Client: The target is thioredoxin from Mycoplasmatota: MYKKLLKNELNNQHLNGKAIVAFRAVWCPPCQMIEPELKRLTEENEDINVFDFDVDQNIEFAREMGVSSIPSLFYYKNGSLINSTKGYMPAEELKKQLEK

The starting antibody Fv is: VH: EVQLVQSGAEVKEPGSSVKVSCKASGGNVDKDLISWVRQAPGQGLEWMGVILMKYSAANYAQKFQGRVTITADESTTTVYMELSSLRSDDTALYYCARILSSFSLYFDDDNPEFPWGQGTLVTVSS VL: AIRMTQSPSSLSASVGDRVTITCRASQSISIYLNWYQQKPGKAPKVLIYGASKLQSGVPSRFSGSGSGTDFTLTISRLQPEDFATYYCQQGYLSPYSFGGGTKVEIK

Folding the sequences together gives this model.
């Protein structure tokens, strides 16, 4: 599933399996380009979840994660952070970050 | 310094298509957002769309959705804009340009560049 | 889409005058506004980015101010080479719209 969240709505069960935590903003053109790719990723892969955080509504969470540019994506497998990336990627490249 | 050089003027019949090229040189533009902006004679500037050259990701103004296609060739650092189903009110000077800046949250680009191509006149006969 | 309303549409001023051009956005665009100068037969050239930041190589008589919905371009001590049309452009939300332009005539 693809879901826009606030920090206090994220729990440990969200990060089980394959998950992406994304940091984006309304005013960011690459963020606007990646949103349909994040949705398509979850539509084509039922085992992948994406949790999308607006940095203007999640300032402290973005700082805790060390976000310095957007879009920033954090890749989780079975609750563990396995990778992070910056910038636009299509769904196919996003999926590769989650696979060994 | 980045330079944008566009293809030459074109005269087109109504109902046809035009494809304008925009070659980037003098820098690294494959990570940049390149927009297409047009200006009808005696009129203001109108944004048409933008492409991120890497992965050829593009967004279009709704007015042009379905008629405009913006593509890129990374090997030649060239962006293309194709406008189909041409009509007389598409007569304009077409520019490629960088009009959007860096997306860093905490570190602004100290010396952003906003290059514009020289413009390509497209005339659609009435 | 965010509508950018620019005023005045034209003005006449003398060399040495202080000139003020305004731009109003239909919704908040924060500071994501650029100002451009366009001379006849030339491509636009950026003067100000991020509402108030002066582009490298642009004379310091140009300044920008504002945030949210109301923005101003100021030319202190207008020069003969400042005869041009000026445009604002929002970079906040696609489509990245331009104002209608302000033609500045020197005389």
């Amino acid at each position: 599933m693809y879901k826009k969240l606030l920090k206090n709505e994220l729990n440990n069960q969200h990060l089980n399996g394959k998950a992406i935590v994304a940091f984006r903003a309304v005013w960011c053109p690459p963020c606007q380009m990646i949103e349909p790719e994040l949705k398509r990723l979850t539509e084509e892969n039922e085992d992948i979840n994406v949790f999308d955080f607006d940095v203007d509504q999640n300032i402290e969470f973005a700082r805790e994660m060390g976000v310095s540019s957007i879009p920033s994506l954090f890749y989780y497998k079975n609750g563990s952070l396995i990778n992070s990336t910056k910038g636009y990627m299509p769904a196919e490249e996003l999926k590769k970050q989650l696979e060994k | 310094e980045v330079q944008l050089v566009q293809s030459g003027a074109e005269v087109k019949e109504p109902g046809s298509s035009v494809k304008v090229s925009c070659k980037a040189s003098g820098g690294n533009v494959d990570k940049d957002l390149i927009s297409w902006v047009r200006q009808a004679p005696g009129q203001g500037l109108e944004w048409m769309g933008v492409i991120l050259m890497k992965y050829s990701a593009a967004n279009y103004a709704q007015k042009f959705q379905g008629r405009v296609t913006i593509t890129a060739d990374e090997s030649t650092t060239t962006v293309y804009m194709e406008l189909s189903s041409l009509r007389s009110d598409d007569t304009a000077l077409y520019y490629c340009a960088r009009i959007l800046s860096s997306f860093s949250l905490y570190f602004d680009d100290d010396n952003p560049e906003f290059p514009w191509g020289q413009g390509t006149l497209v005339t659609v006969s009435s | 889409a965010i509508r950018m309303t620019q005023s005045p549409s034209s003005l006449s001023a003398s060399v040495g005058d202080r000139v003020t051009i305004t731009c109003r956005a239909s919704q908040s665009i924060s500071i994501y506004l650029n100002w451009y100068q366009q001379k006849p037969g030339k491509a636009p050239k950026v003067l100000i980015y991020g509402a108030s930041k002066l582009q490298s190589g642009v004379p310091s008589r140009f300044s920008g101010s504002g945030s949210g919905t109301d923005f101003t371009l100021t030319i202190s001590r207008l020069q003969p080479e400042d005869f041009a049309t000026y445009y604002c452009q929002q970079g906040y939300l696609s489509p990245y719209s331009f104002g209608g332009g302000t033609k500045v005539e020197i005389k």

Consultant: The structures and outcomes here all come from a structural model, so they are plausible predictions that no measurement has verified.

Client: Numbering each chain sequentially, what does heavy-chain L105→S do?

Consultant: Predicted binding is weaker. This CDR-H3 leucine packs against target V55 and shares a backbone hydrogen bond with target S68, while serine holds no lasting contact. Heavy-chain L100 also leaves target P29, although heavy-chain F107 picks up target S68 and S69. The small polar side chain probably anchors the loop less well, so the starting design remains the incumbent.

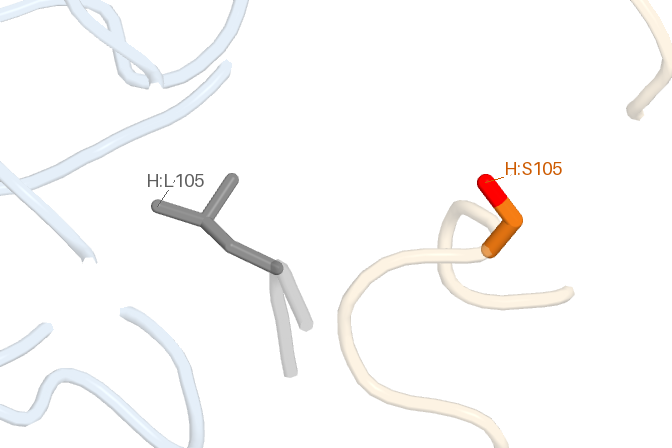
Heavy-chain L105→S, with the old side chain in gray overlaid on the new pose in orange; target residues, blue in these close-ups, are too distant to appear. In every panel, a dashed line is a polar contact in that particular model; a bond that most other predictions lack is treated as absent in the text.

Client: What about heavy-chain L100→V, in the same loop?

Consultant: Predicted affinity is essentially unchanged, and the incumbent stays. The shorter valine gives up leucine's packing on target P29. Elsewhere, gains and losses may cancel: heavy-chain S102 and F103 reach target W27, for example, while light-chain Y32 lets go of it.

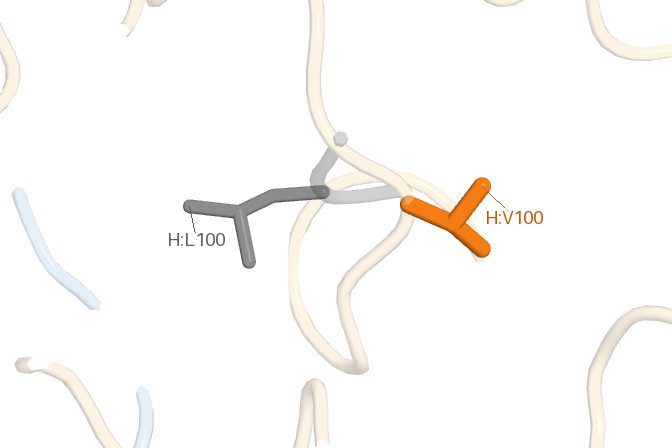
Heavy-chain L100→V, with the old binder overlaid on the new pose and no target residue near enough to draw.

Client: And heavy-chain A57→P?

Consultant: Predicted affinity rises, making this design the incumbent. In CDR-H2, alanine touches only target Y88, whereas proline packs on both Y88 and the helical M33. Its compact nonpolar ring plausibly suits that hydrophobic surface and may also stiffen the loop. Some CDR-H3 contacts shift too, with heavy-chain L100 leaving target P29.

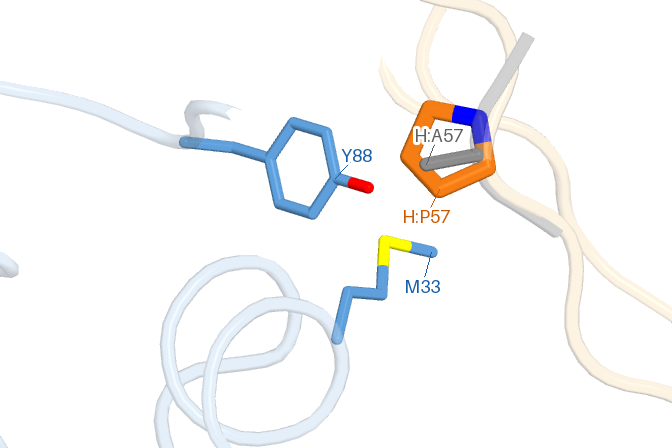
Heavy-chain A57→P beside target M33 and Y88.

Client: Suppose we combine heavy-chain Y55→I and S102→D with light-chain Y96→V.

Consultant: Predicted binding is far weaker, and the model cannot place the antibody reliably. In the incumbent, heavy-chain Y55 lies against target Y88, M89, P90 and E93, heavy-chain S102 meets target W27, and light-chain Y96 grazes target P29. Losing the broad tyrosine contact is a reasonable suspect, but this design cannot separate the mutations.

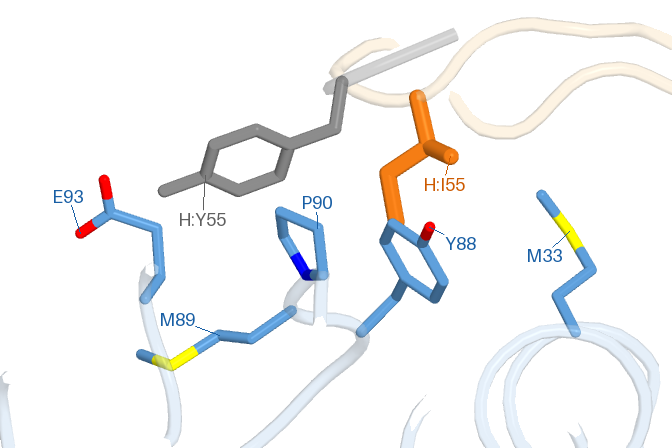
Heavy-chain Y55→I with target M33, Y88, M89, P90 and E93.

Client: How does heavy-chain Y55→K fare alone?

Consultant: Predicted affinity falls sharply, and no trustworthy pose emerges. Lysine could in principle pair with target E93, but the rest of the patch, Y88 through P90, is largely nonpolar. A flexible, charged side chain is probably a poor substitute for a flat ring there.

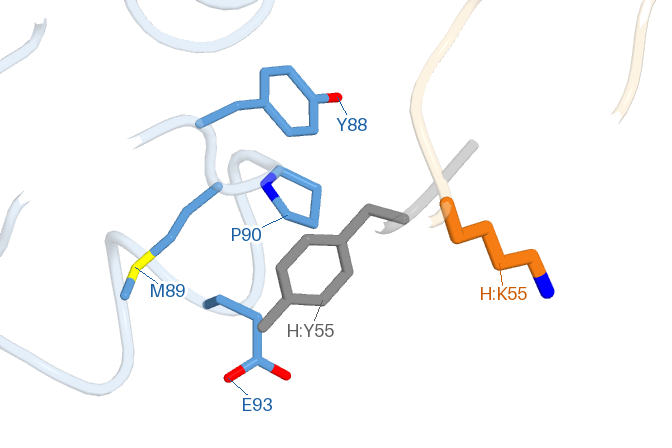
Heavy-chain Y55→K, overlaid on the earlier design's pose, with target Y88, M89, P90 and E93.

Client: What happens with heavy-chain P57→I?

Consultant: Binding is predicted to be much weaker, with the docking left uncertain. Isoleucine is hydrophobic, yet that is evidently not enough to replace proline against target M33 and Y88. Since alanine also supports a pose, I suspect the branched side chain is too bulky or disturbs the loop's shape.

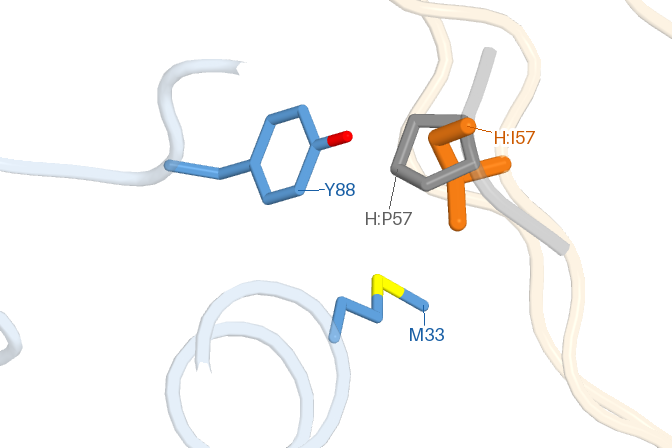
Heavy-chain P57→I near target M33 and Y88.

Client: And heavy-chain Y55→M?

Consultant: There is a steep fall in predicted affinity, again without a dependable pose. Methionine is nonpolar and fairly long, so its failure suggests that the surface around target Y88 and P90 needs tyrosine's aromatic shape as well as hydrophobicity.

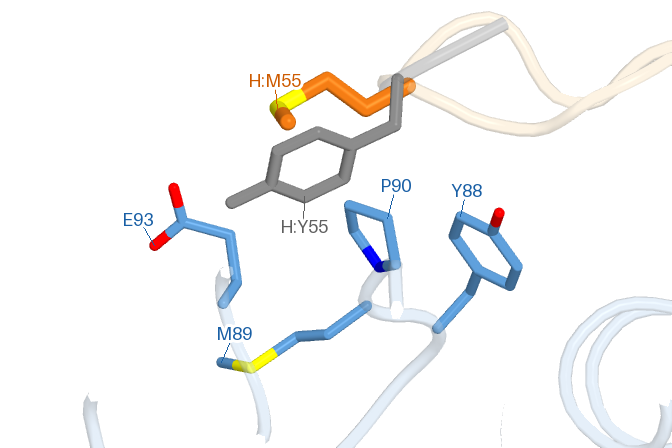
Heavy-chain Y55→M, placed on the earlier design's pose, with target Y88, M89, P90 and E93.

Client: What does light-chain Y96→G do?

Consultant: Predicted binding is weaker, so the proline design remains the incumbent. This CDR-L3 tyrosine only brushes target P29, and glycine makes no stable contact, while light-chain Y32 gains a hydrogen bond and packing with target W27. Those contacts hardly explain the loss; perhaps the ring supports the neighboring loops.

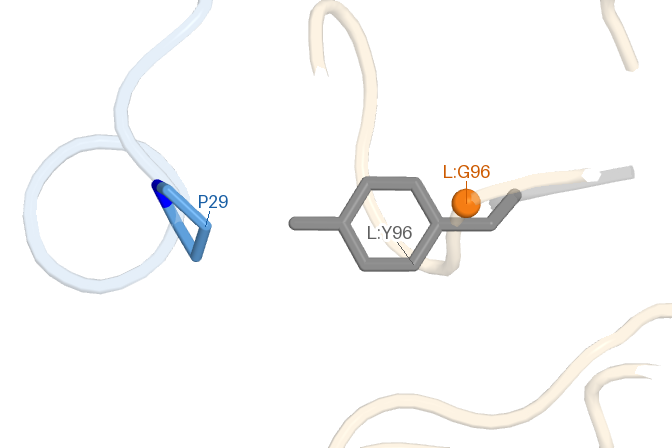
Light-chain Y96→G near target P29.

Client: What about heavy-chain L100→V, now alongside heavy-chain P57?

Consultant: This time predicted affinity rises, and valine joins the incumbent. Neither residue holds a steady target contact in this background, but light-chain L93 now packs on target V26. The benefit is presumably indirect. Leucine has already left target P29 here, so shortening it may cost less than before.

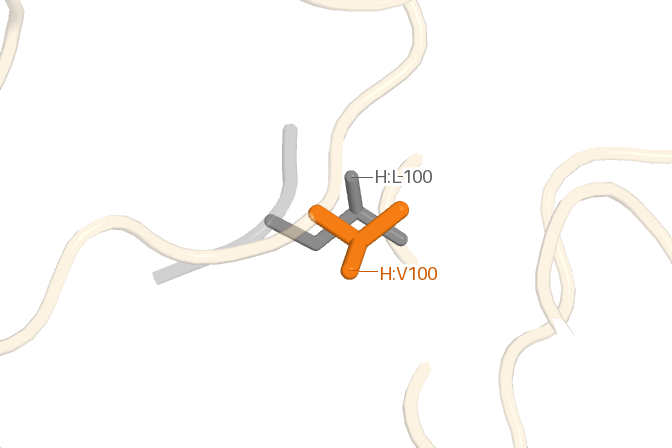
Heavy-chain L100→V, with no target residue close enough to show.

Client: And heavy-chain L52→I?

Consultant: Predicted affinity falls, and leucine stays. In CDR-H2 it packs on target M33 and Y88; isoleucine keeps M33 but trades Y88 for target P30. The two are the same size, so the position of the branch probably matters for reaching Y88.

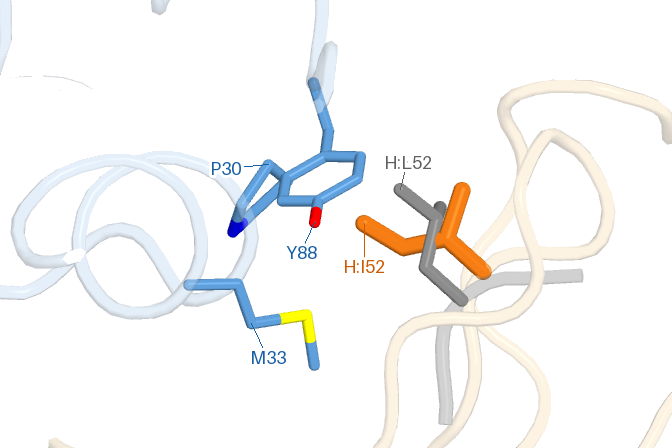
Heavy-chain L52→I among target P30, M33 and Y88.

Client: How about light-chain Y32→H?

Consultant: Predicted binding is about the same, leaving the incumbent in place. Neither ring at this CDR-L1 position touches the target consistently in this background, which may explain the tolerance. Light-chain L93 loses target V26 at no clear cost.

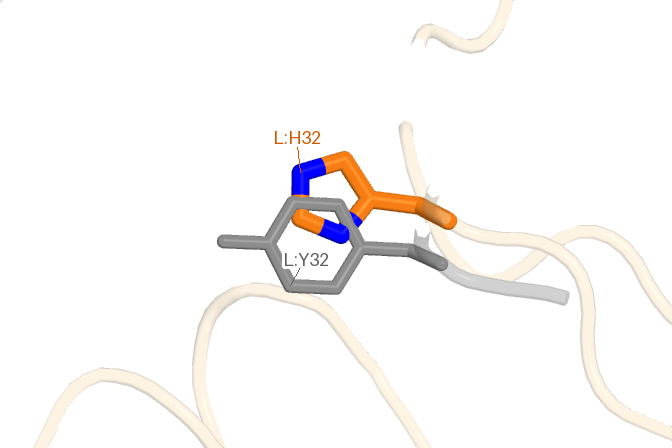
Light-chain Y32→H, with no target residue within drawing range.

Client: What comes of heavy-chain F107→P?

Consultant: Predicted affinity holds level, and the mutation is not kept. Phenylalanine packs along target S68, S69 and I70, and proline abandons that loop. However, heavy-chain F103 gains a backbone hydrogen bond to target I70, and heavy-chain L105 replaces its neighbors on target W27. CDR-H3 seems able to compensate by rearranging.

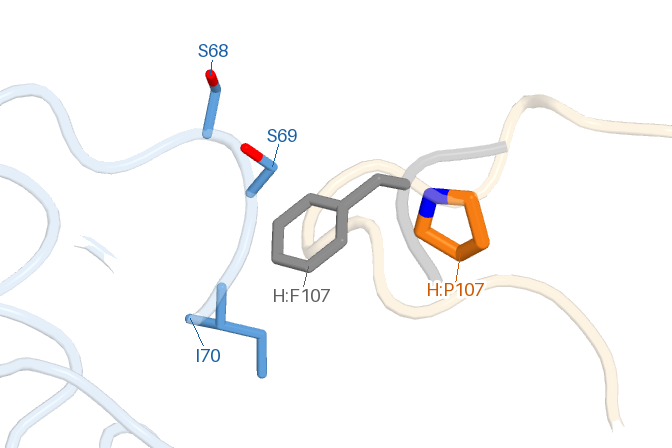
Heavy-chain F107→P with target S68, S69 and I70.

Client: What about heavy-chain F103→L and F107→K with light-chain S94→A?

Consultant: Predicted binding barely changes, so the incumbent stands. Heavy-chain F103 covers target W27 through P30 and I70, while leucine keeps only W27. The lysine loses the target's S68 loop, and light-chain A94 just skims target Q32. New contacts may offset this, including heavy-chain V100 on target P29 and a hydrogen bond from heavy-chain S104 to the target's S68 backbone.

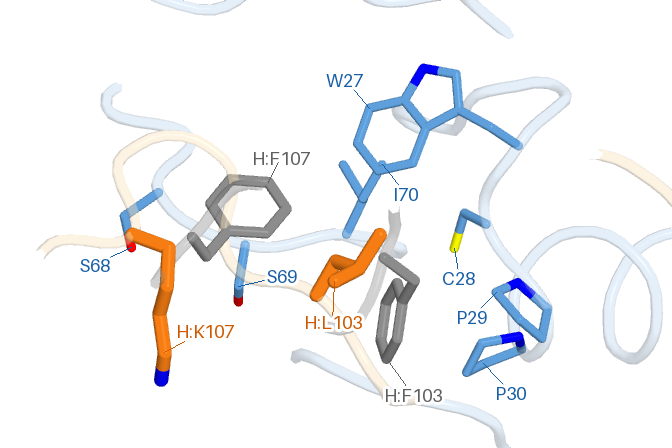
Heavy-chain F103→L and F107→K with target W27 through P30 and S68 through I70.

Client: And heavy-chain K31→N and F103→Y with light-chain S94→L?

Consultant: Predicted binding is stronger, and all three enter the incumbent. Light-chain S94 only grazes target P29 and Q32, whereas leucine packs on P29 and hydrogen-bonds to Q32 through its backbone. Light-chain Y32 and Y92 also gain contacts with target W27 and V26, respectively. Heavy-chain Y103 loses phenylalanine's contacts, and heavy-chain position 31 has no steady contact either way. A better light-chain grip is a plausible cause, but no single mutation can be credited.

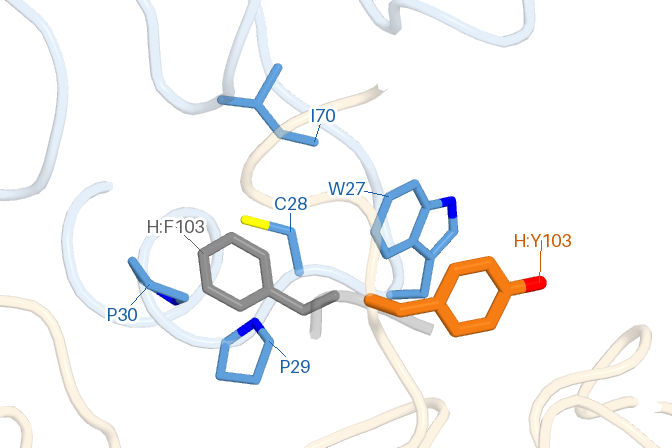
Heavy-chain F103→Y with target W27, C28, P29, P30 and I70.

Client: What about heavy-chain Y55→Q and L105→R with light-chain L94→T?

Consultant: Predicted affinity falls a long way, and the design is set aside. Of tyrosine's partners, glutamine keeps only target Y88. Arginine grazes target W27 where leucine grazed the S68 loop. Threonine adds a hydrogen bond to target Q32 but loses the packing on P29. The damage fits the other replacements of heavy-chain Y55, though all three mutations could contribute.

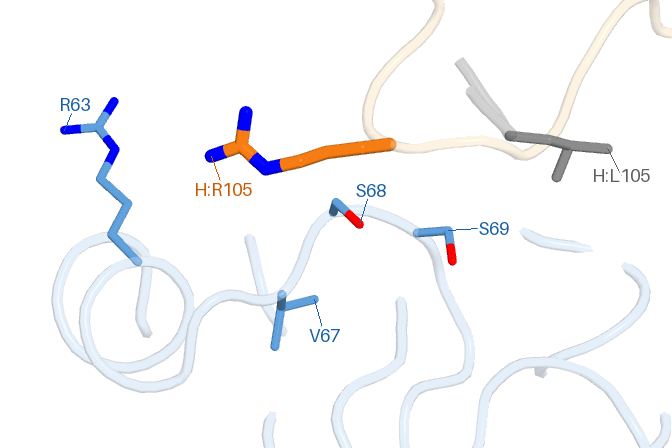
Heavy-chain L105→R, with the old binder overlaid on the new pose, near target R63, V67, S68 and S69.

Client: Which design is best overall?

Consultant: The incumbent carrying heavy-chain K31→N, A57→P, L100→V and F103→Y with light-chain S94→L. Its predicted binding is far stronger than the starting design's, and its pose is modelled with confidence.

Its sequence is: VH: EVQLVQSGAEVKEPGSSVKVSCKASGGNVDNDLISWVRQAPGQGLEWMGVILMKYSPANYAQKFQGRVTITADESTTTVYMELSSLRSDDTALYYCARIVSSYSLYFDDDNPEFPWGQGTLVTVSS VL: AIRMTQSPSSLSASVGDRVTITCRASQSISIYLNWYQQKPGKAPKVLIYGASKLQSGVPSRFSGSGSGTDFTLTISRLQPEDFATYYCQQGYLLPYSFGGGTKVEIK

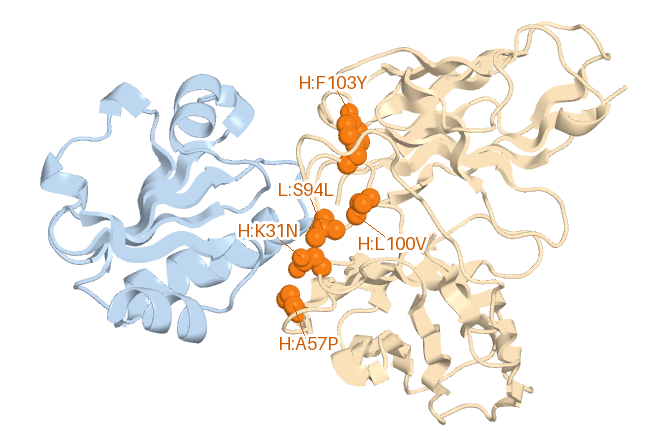
The final complex, with the target in pale blue, the binder in pale orange and the mutated side chains as orange spheres.

Client: So what does this target want from a binder?

Consultant: The predictions favor closely fitted nonpolar packing on two neighboring patches. Around target M33, Y88 and P90, they favor aromatic heavy-chain Y55, compact P57 and leucine at 52, with heavy-chain L33 covering target P29, P30 and M33. Around target V26, W27 and P29, the best design uses the rings of light-chain Y32 and Y92 and the hydrophobic light-chain L94, with backbone hydrogen bonds to target Q32.

Heavy-chain positions 103 and 107 look more forgiving, and valine at heavy-chain 100 helps only in the later background. The predictions argue against nonaromatic replacements for heavy-chain Y55, isoleucine at heavy-chain 52 or 57, serine at heavy-chain 105 and glycine at light-chain 96.